Design review of a nanobody against a DUF4440 domain-containing protein

The nanobody covered a patch of its target, a DUF4440 domain-containing protein, where a helix lies beside a strand. The helix offered mostly small side chains, and the strand offered larger hydrophobic ones, acidic groups and exposed backbone. All structures and binding effects here were computed rather than measured, and may be mistaken.

Target sequence: MKKTIYLYAFLGLFTACVQAQSNTDKKNIETGVGALYAAMVARDGAALQKLTDDKLTYGHSSGTLENKEEYIEAVLKGPFDFFSILPEDQTIAISGDVGIVRHIFVAKGTNDGKDADVRIGVMMTWQKKNNEWRLLARQAYKLM

Starting nanobody: EVQLVESGGGLVQAGGSLRLSCVASGIDLSKYMNAWYRQPPGNERDWVATIVETTTFLWDSVKGRFTVSRDNAKNTLYLQMNSLEPEDTATYYCWDSRSRIWGQGTLVTVSS

The predicted pose of the binder on its target:
């Protein structure tokens, strides 16, 4: 009886700790997505360097694929000026040190000075290394 | 002319609270991304929080302690800072994505 009660109490405590860590990881990735999009809007190269893994692959809905340096260069010097980027309908699935993010990328801005709106699907892979989440991969895809 | 004017900084003891304001003129903040950044002494300017429409994002170290909000009728961005720590000592700046200007900053000093 006493040992069985301690076992149930221990299992309950372990389950609560796992759920708390998963919730913490989801919140940290949500923050990372927000920070990434704030950095893209502000053209903040230093922040983009910190938020992305050195092995980043960044795929556009056009089929173009960029590495980390190419992605950052395109944000800093490209013709698109973002006023805002919102991740709508976001879901986050945690599998160990990997987080899979899906959302609708909704952005407003200008392209070569002309108003432009963007609405595309996005899947991201975030990876935790040394207790820090960084973007490892991003793929955009067209919506109907 | 677009202006962003921060206020509400000061000296506060650890564990205390401050509310920062950023009053904008010449632009309607409600249509754009508005952000708070902070620059600790001798360091680079770091992102703290963003509001876009009604969606907010806050940096990990301030999440749960700070809240960003906007009063559209007053064209004013706020940063409510609770449970302040010495590491929160910085000059705080507001920023707007349309104008891309910075305010003058307001100094927050948190004493241990």
């Amino acid at each position: 009886m006493k040992k069985t009660i301690y076992l149930y109490a221990f299992l309950g405590l372990f389950t609560a700790c796992v759920q708390a860590q998963s919730n913490t990881d989801k919140k940290n990735i949500e923050t990372g997505v927000g920070a990434l999009y704030a950095a893209m809007v502000a053209r903040d190269g230093a922040a983009l360097q910190k938020l992305t893994d050195d092995k980043l692959t960044y795929g556009h809905s056009s089929g173009t694929l960029e590495n980390k340096e190419e992605y950052i260069e395109a944000v800093l010097k490209g013709p698109f000026d973002f006023f805002s980027i919102l991740p709508e309908d976001q879901t986050i699935a945690i599998s160990g040190d990997v987080g899979i993010v899906r959302h609708i990328f909704v952005a407003k801005g200008t392209n070569d000075g002309k108003d432009a709106d963007v609405r595309i699907g996005v899947m991201m892979t975030w990876q935790k290394k040394n207790n820090e989440w960084r973007l490892l991969a991003r793929q955009a895809y067209k919506l109907m | 002319e677009v202006q962003l004017v921060e206020s509400g900084g000061g000296l506060v003891q650890a564990g205390g609270s401050l509310r920062l304001s950023c009053v904008a003129s010449g632009i309607d903040l409600s249509k754009y991304m508005n952000a708070w950044y902070r620059q600790p002494p001798g360091n680079e300017r770091d992102w703290v929080a963003t509001i876009v429409e009604t969606t907010t994002f806050l940096w990990d170290s301030v999440k749960g302690r700070f809240t960003v909000s906007r009063d559209n009728a007053k064209n004013t961005l706020y940063l409510q800072m609770n449970s302040l720590e010495p590491e929160d000592t910085a000059t705080y700046y507001c920023w707007d994505s349309r104008s891309r200007i910075w305010g003058q900053g307001t100094l927050v000093t948190v004493s241990s």

Residues are numbered sequentially along each chain, without an antibody numbering scheme. All mutations were in the binder.

Trial 1 made p.Arg100Val in CDR3, where the arginine formed a salt bridge with target Asp81 and hydrogen bonds to the backbone of target Val41 and Phe82. The predicted effect was much weaker binding. Valine held no steady contact, presumably because it lacks arginine's reach, charge and side-chain hydrogen-bond donors. The starting design remained the current lead.

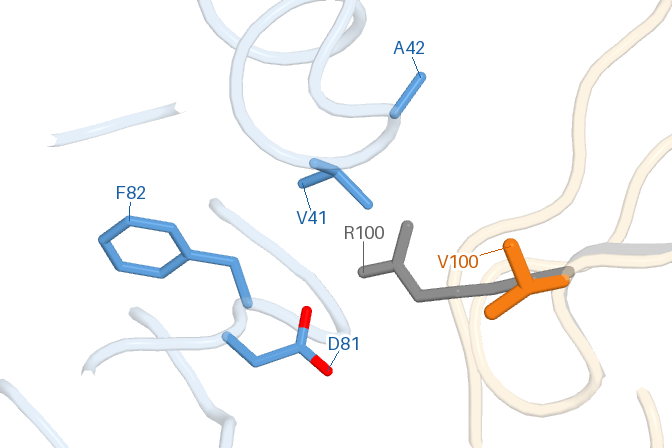
The p.Arg100Val site, with the old side chain gray, the new one orange, and target Val41, Ala42, Asp81 and Phe82 blue. Dashes in these pictures mark polar contacts in a single prediction; the text goes by what most predictions agree on, which may be fewer bonds.

Trial 2 made p.Leu58Arg at a CDR2 position that only grazed target Thr31. Introduced into this binder, it was a predicted improvement, and the variant became the current lead. Arg58 had no steady target contact, but binder Trp59 now lay against target Gly34 and Pro87, and binder Phe57 traded target Gly34 for Leu86. Binder Thr55 left target Leu86, and binder Asp60 lost its hydrogen bond to target Thr31. The benefit may have come indirectly, through this rearrangement.

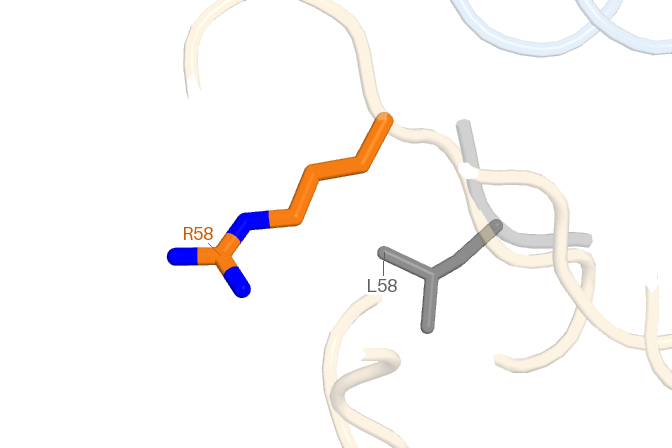
The p.Leu58Arg site, with the old binder laid onto the new pose and no target residue near enough to draw.

Trial 3 combined p.Trp59Thr and p.Ser97Ile. The tryptophan covered target Gly34 and Pro87, while the CDR3 serine touched target Phe83 and hydrogen-bonded to its backbone. Relative to the current lead, the pair was predicted to be highly detrimental to binding. The variant could not be placed reliably on the target, so no contacts could explain the loss or divide it between the mutations.

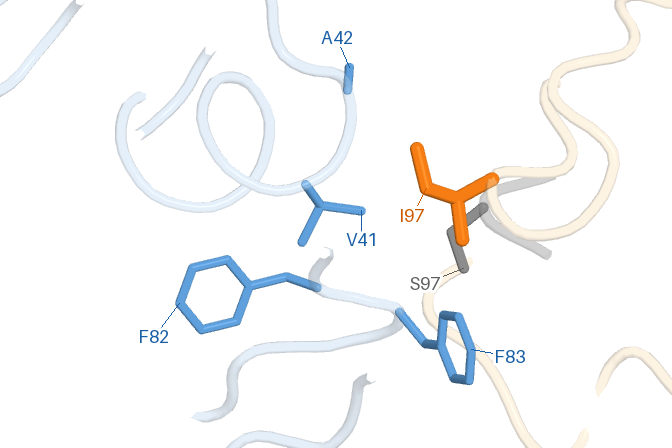
The p.Ser97Ile site with target Val41, Ala42, Phe82 and Phe83.

Trial 4 made p.Trp59Leu alone, replacing the ring over target Gly34 and Pro87. With the current lead as the baseline, it sharply lowered predicted affinity. Leucine merely brushed target Thr31, and binder Thr55, Phe57 and Asp60 reverted to their starting contacts. A broad, flat ring probably suited the backbone exposed at a glycine better than a branched chain did.

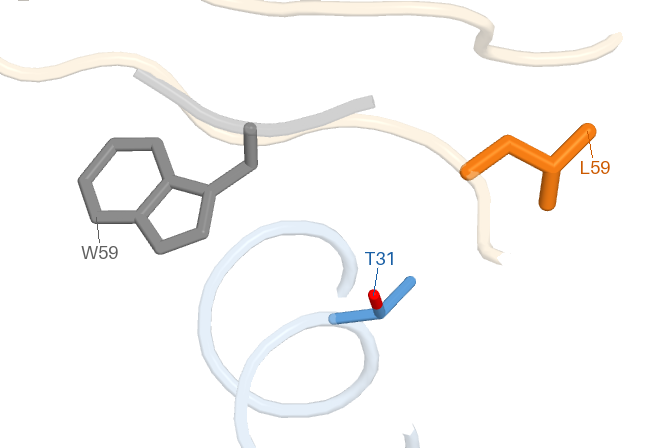
The p.Trp59Leu site with target Thr31, the old binder laid onto the new pose.

Trial 5 made p.Arg98Lys in CDR3, where the arginine rested on target Phe83. Versus the current lead, the variant was expected to bind about equally well, and it was not kept. Lysine held the same contact, suggesting that the guanidinium group was dispensable.

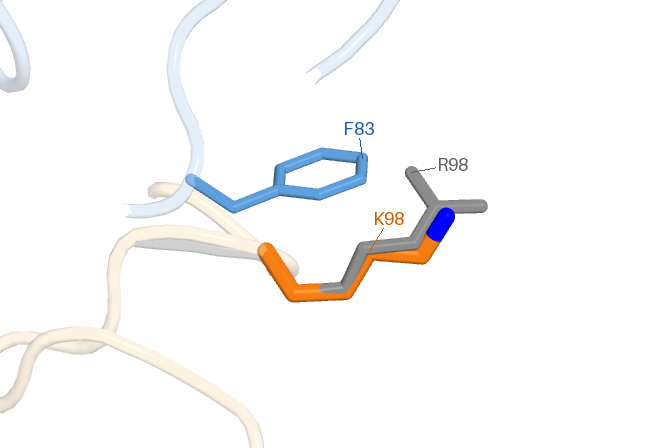
The p.Arg98Lys site with target Phe83.

Trial 6 paired p.Thr50Arg and p.Trp59Tyr in CDR2. The threonine just reached target Ala38, and the tryptophan covered target Gly34 and Pro87. In the prediction, the variant performed far worse than the current lead. Arg50 pressed on target Ala38, Tyr59 found no steady partner, and the pose shifted, taking binder Trp47 off target Ala38 and binder Phe57 off target Pro87. Crowding by the arginine, the smaller ring, or both could have been responsible.

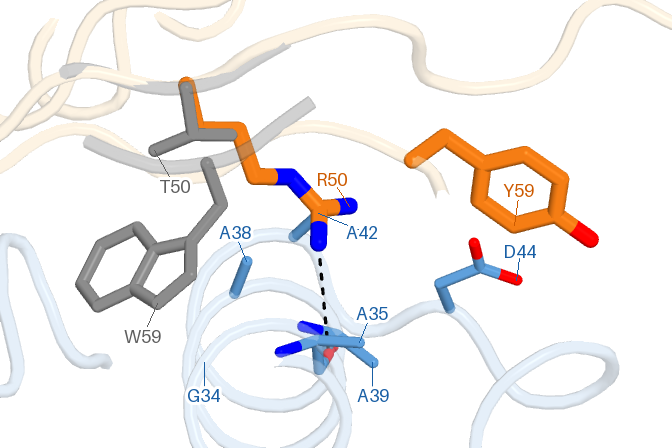
The p.Trp59Tyr and p.Thr50Arg sites with target residues including Gly34, Ala35 and Ala38, the old binder laid onto the new pose.

Trial 7 combined p.Tyr32Thr in CDR1 with p.Phe57Val in CDR2. The tyrosine lay against target Phe83, and the phenylalanine against target Leu86 and Pro87. Computed binding became neither stronger nor weaker, and the current lead stayed. Thr32 made no steady contact and Val57 kept only target Leu86, but binder Trp47 gained target Gly34 and binder Glu53 gained target Lys108. These gains may have offset the losses.

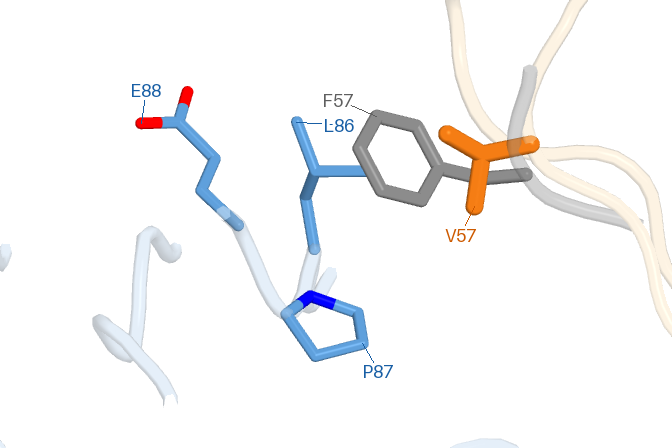
The p.Phe57Val site with target Leu86, Pro87 and Glu88.

Trial 8 made p.Val52Leu at a CDR2 position that sat against target Leu86. In this binder, it was a predicted setback for binding. Leucine kept that contact, but binder Phe57 lost target Pro87, perhaps because the extra bulk disturbed the loop's fit along the strand.

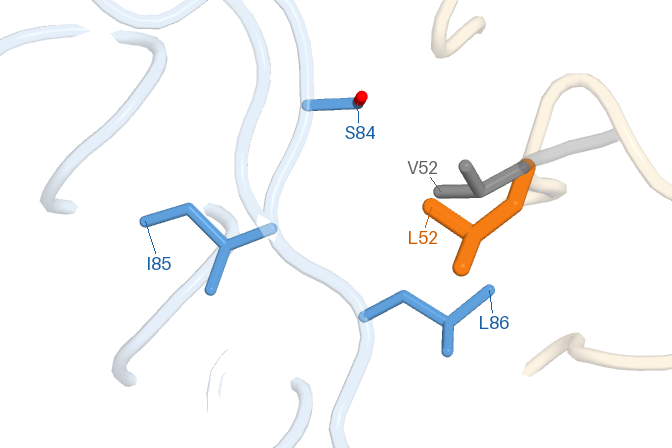
The p.Val52Leu site with target Ser84, Ile85 and Leu86.

Trial 9 combined p.Val52Ala and p.Arg98Thr, at positions touching target Leu86 and Phe83, respectively. Relative to the current lead, the pair was predicted to benefit binding, and both mutations were carried forward. Ala52 only skimmed target Leu86, while Thr98 stayed on target Phe83. Binder Tyr32 gained target Lys108, and binder Met33 exchanged target Val41 for Ile85. Smaller side chains may have let CDR1 settle against the strands, although neither mutation was tested alone.

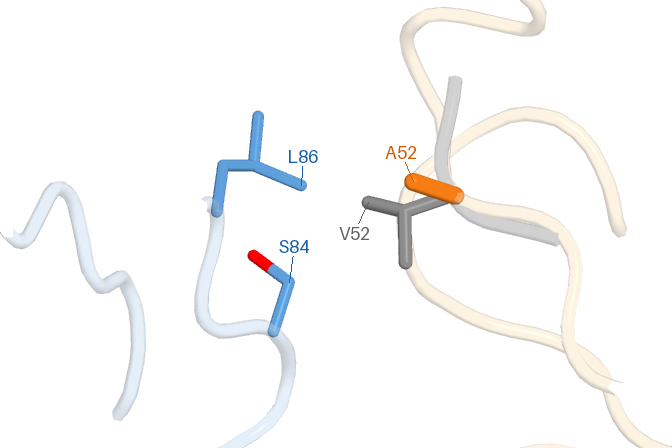
The p.Val52Ala site with target Ser84 and Leu86.

Trial 10 paired p.Thr50Ile and p.Phe57Ile. The threonine grazed target Ala38, and the phenylalanine now spanned target Leu86, Pro87 and Glu88. With the current lead as the baseline, the pair greatly lowered modelled affinity. Ile50 met target Ala38, and Ile57 had no steady contact. Binder Trp47 lost target Ala38 and binder Met33 lost target Ile85. New contacts, including a salt bridge from binder Asp46 to target Lys50, did not compensate. Bulk beside the helix and the missing ring were both plausible causes.

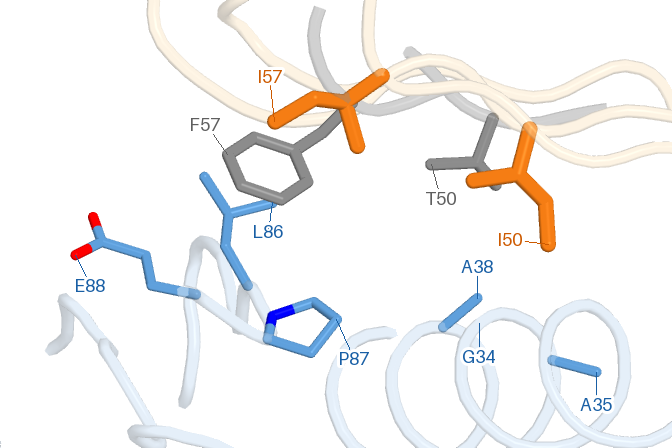
The p.Phe57Ile and p.Thr50Ile sites with target Gly34, Ala35, Ala38, Leu86, Pro87 and Glu88.

Trial 11 made p.Tyr32Met, replacing a ring that touched target Phe83 and Lys108. Versus the current lead, the variant was predicted to be the weaker binder. Methionine held neither contact, probably because a flexible chain could not match a rigid aromatic face there.

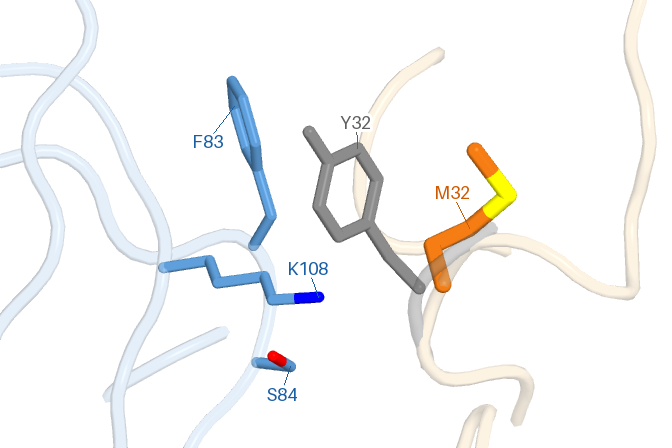
The p.Tyr32Met site with target Phe83, Ser84 and Lys108.

Trial 12 combined p.Thr54Val and p.Phe57Val in CDR2. The threonine brushed target Leu86, and the phenylalanine lay along target Leu86, Pro87 and Glu88. As modelled, the variant performed on par with the current lead and was not adopted. Val54 remained marginal, Val57 kept only target Leu86, and binder Met33 regained a backbone hydrogen bond with target Phe83. That bond may have made up for the reduced packing.

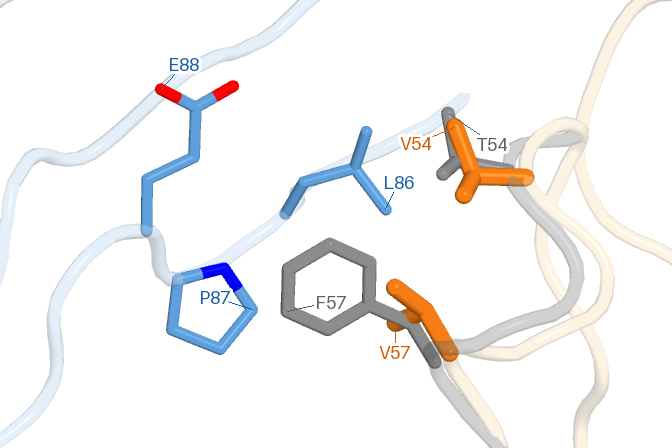
The p.Phe57Val and p.Thr54Val sites with target Leu86, Pro87 and Glu88.

Trial 13 paired p.Met33Gln and p.Trp59Ala. The CDR1 methionine rested on target Ser84 and Ile85, and the tryptophan on target Gly34 and Pro87. The expected effect was far weaker binding. Gln33 touched target Val41 and Ser84 and hydrogen-bonded to the backbone of target Ile85, while Ala59 scarcely reached target Thr31. CDR2 gained packing around target Leu86 but lost contacts with target Ser84 and Glu88. Removing the tryptophan probably contributed, given trial 4, but the glutamine's own effect was unresolved.

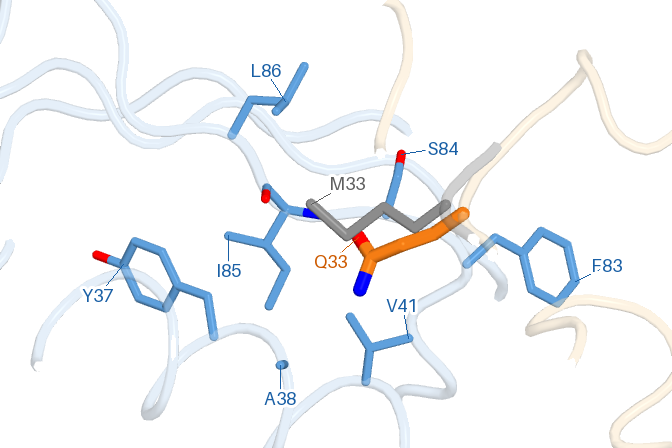
The p.Met33Gln site with target residues including Val41, Phe83, Ser84 and Ile85.

Trial 14 made p.Trp59His, again at the position over target Gly34 and Pro87. Introduced into the current lead, it was a large predicted setback. Histidine lay on target Thr31 instead, and binder Met33, Glu53 and Phe57 lost contacts with target Ile85, Ser84 and Glu88, respectively. The smaller, more polar ring apparently could not bridge helix and strand.

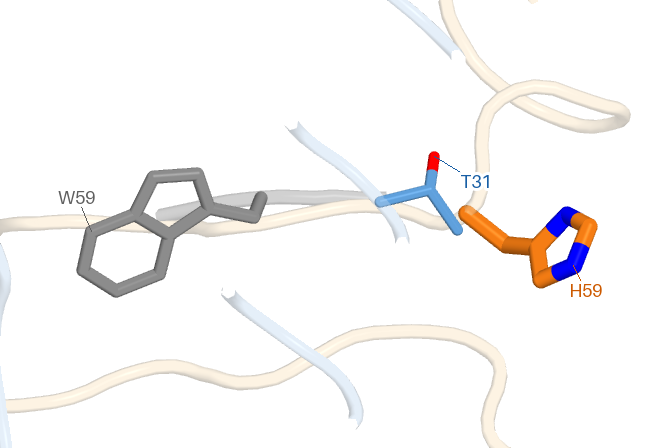
The p.Trp59His site with target Thr31, the old binder laid onto the new pose.

Trial 15 made p.Tyr32Ser, where the tyrosine met target Phe83 and Lys108. Relative to the current lead, it was computed to be detrimental to binding. Serine made no steady contact and was probably too short to reach either residue.

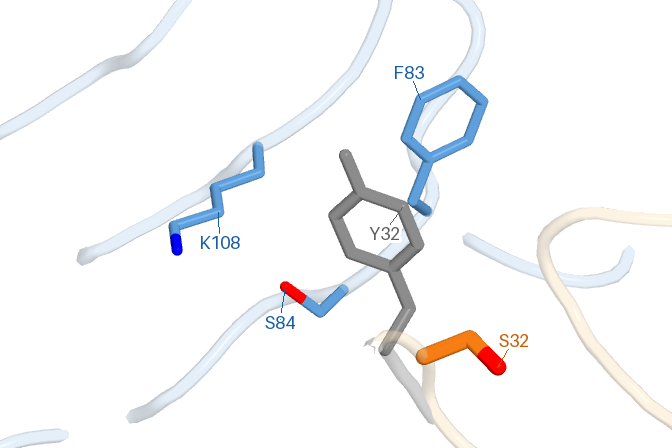
The p.Tyr32Ser site with target Phe83, Ser84 and Lys108.

The best design came from trial 9 and carried p.Val52Ala, p.Leu58Arg and p.Arg98Thr. It was predicted to bind far better than the start, with a confidently modelled interface.

Final nanobody: EVQLVESGGGLVQAGGSLRLSCVASGIDLSKYMNAWYRQPPGNERDWVATIAETTTFRWDSVKGRFTVSRDNAKNTLYLQMNSLEPEDTATYYCWDSTSRIWGQGTLVTVSS

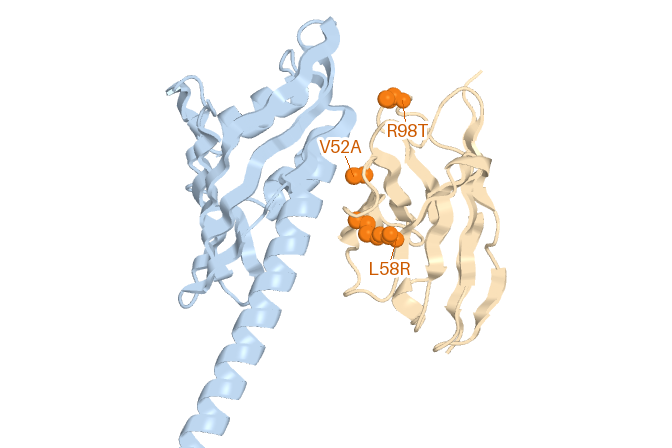
The final complex, with the target pale blue, the binder pale orange and the side chains that differ from the start as orange spheres.

The predictions favored a binder that held both helix and strand. The clearest preferences were tryptophan at binder position 59, across target Gly34 and Pro87, and arginine at binder position 100, engaging target Asp81 and nearby backbone. Every variant that replaced either fared far worse. Binder Tyr32 was preferred once it touched both target Phe83 and Lys108, although an earlier double mutant had tolerated its loss. Binder Trp47 and Trp95 covered the helix, Met33 and Ser97 met the strand, and Glu53 paired with target Ser84 and Lys108, but none of these binder residues was mutated alone.

Elsewhere in the binder, the predictions favored arginine over leucine at 58 despite its lack of steady contact, and alanine at 52 together with threonine at 98. Position 98 also accepted lysine, and 57 accepted valine in two double mutants that kept it on target Leu86. The predictions argued against leucine at 52 and, less certainly because other mutations came with them, against larger residues at 50 and isoleucine at 57.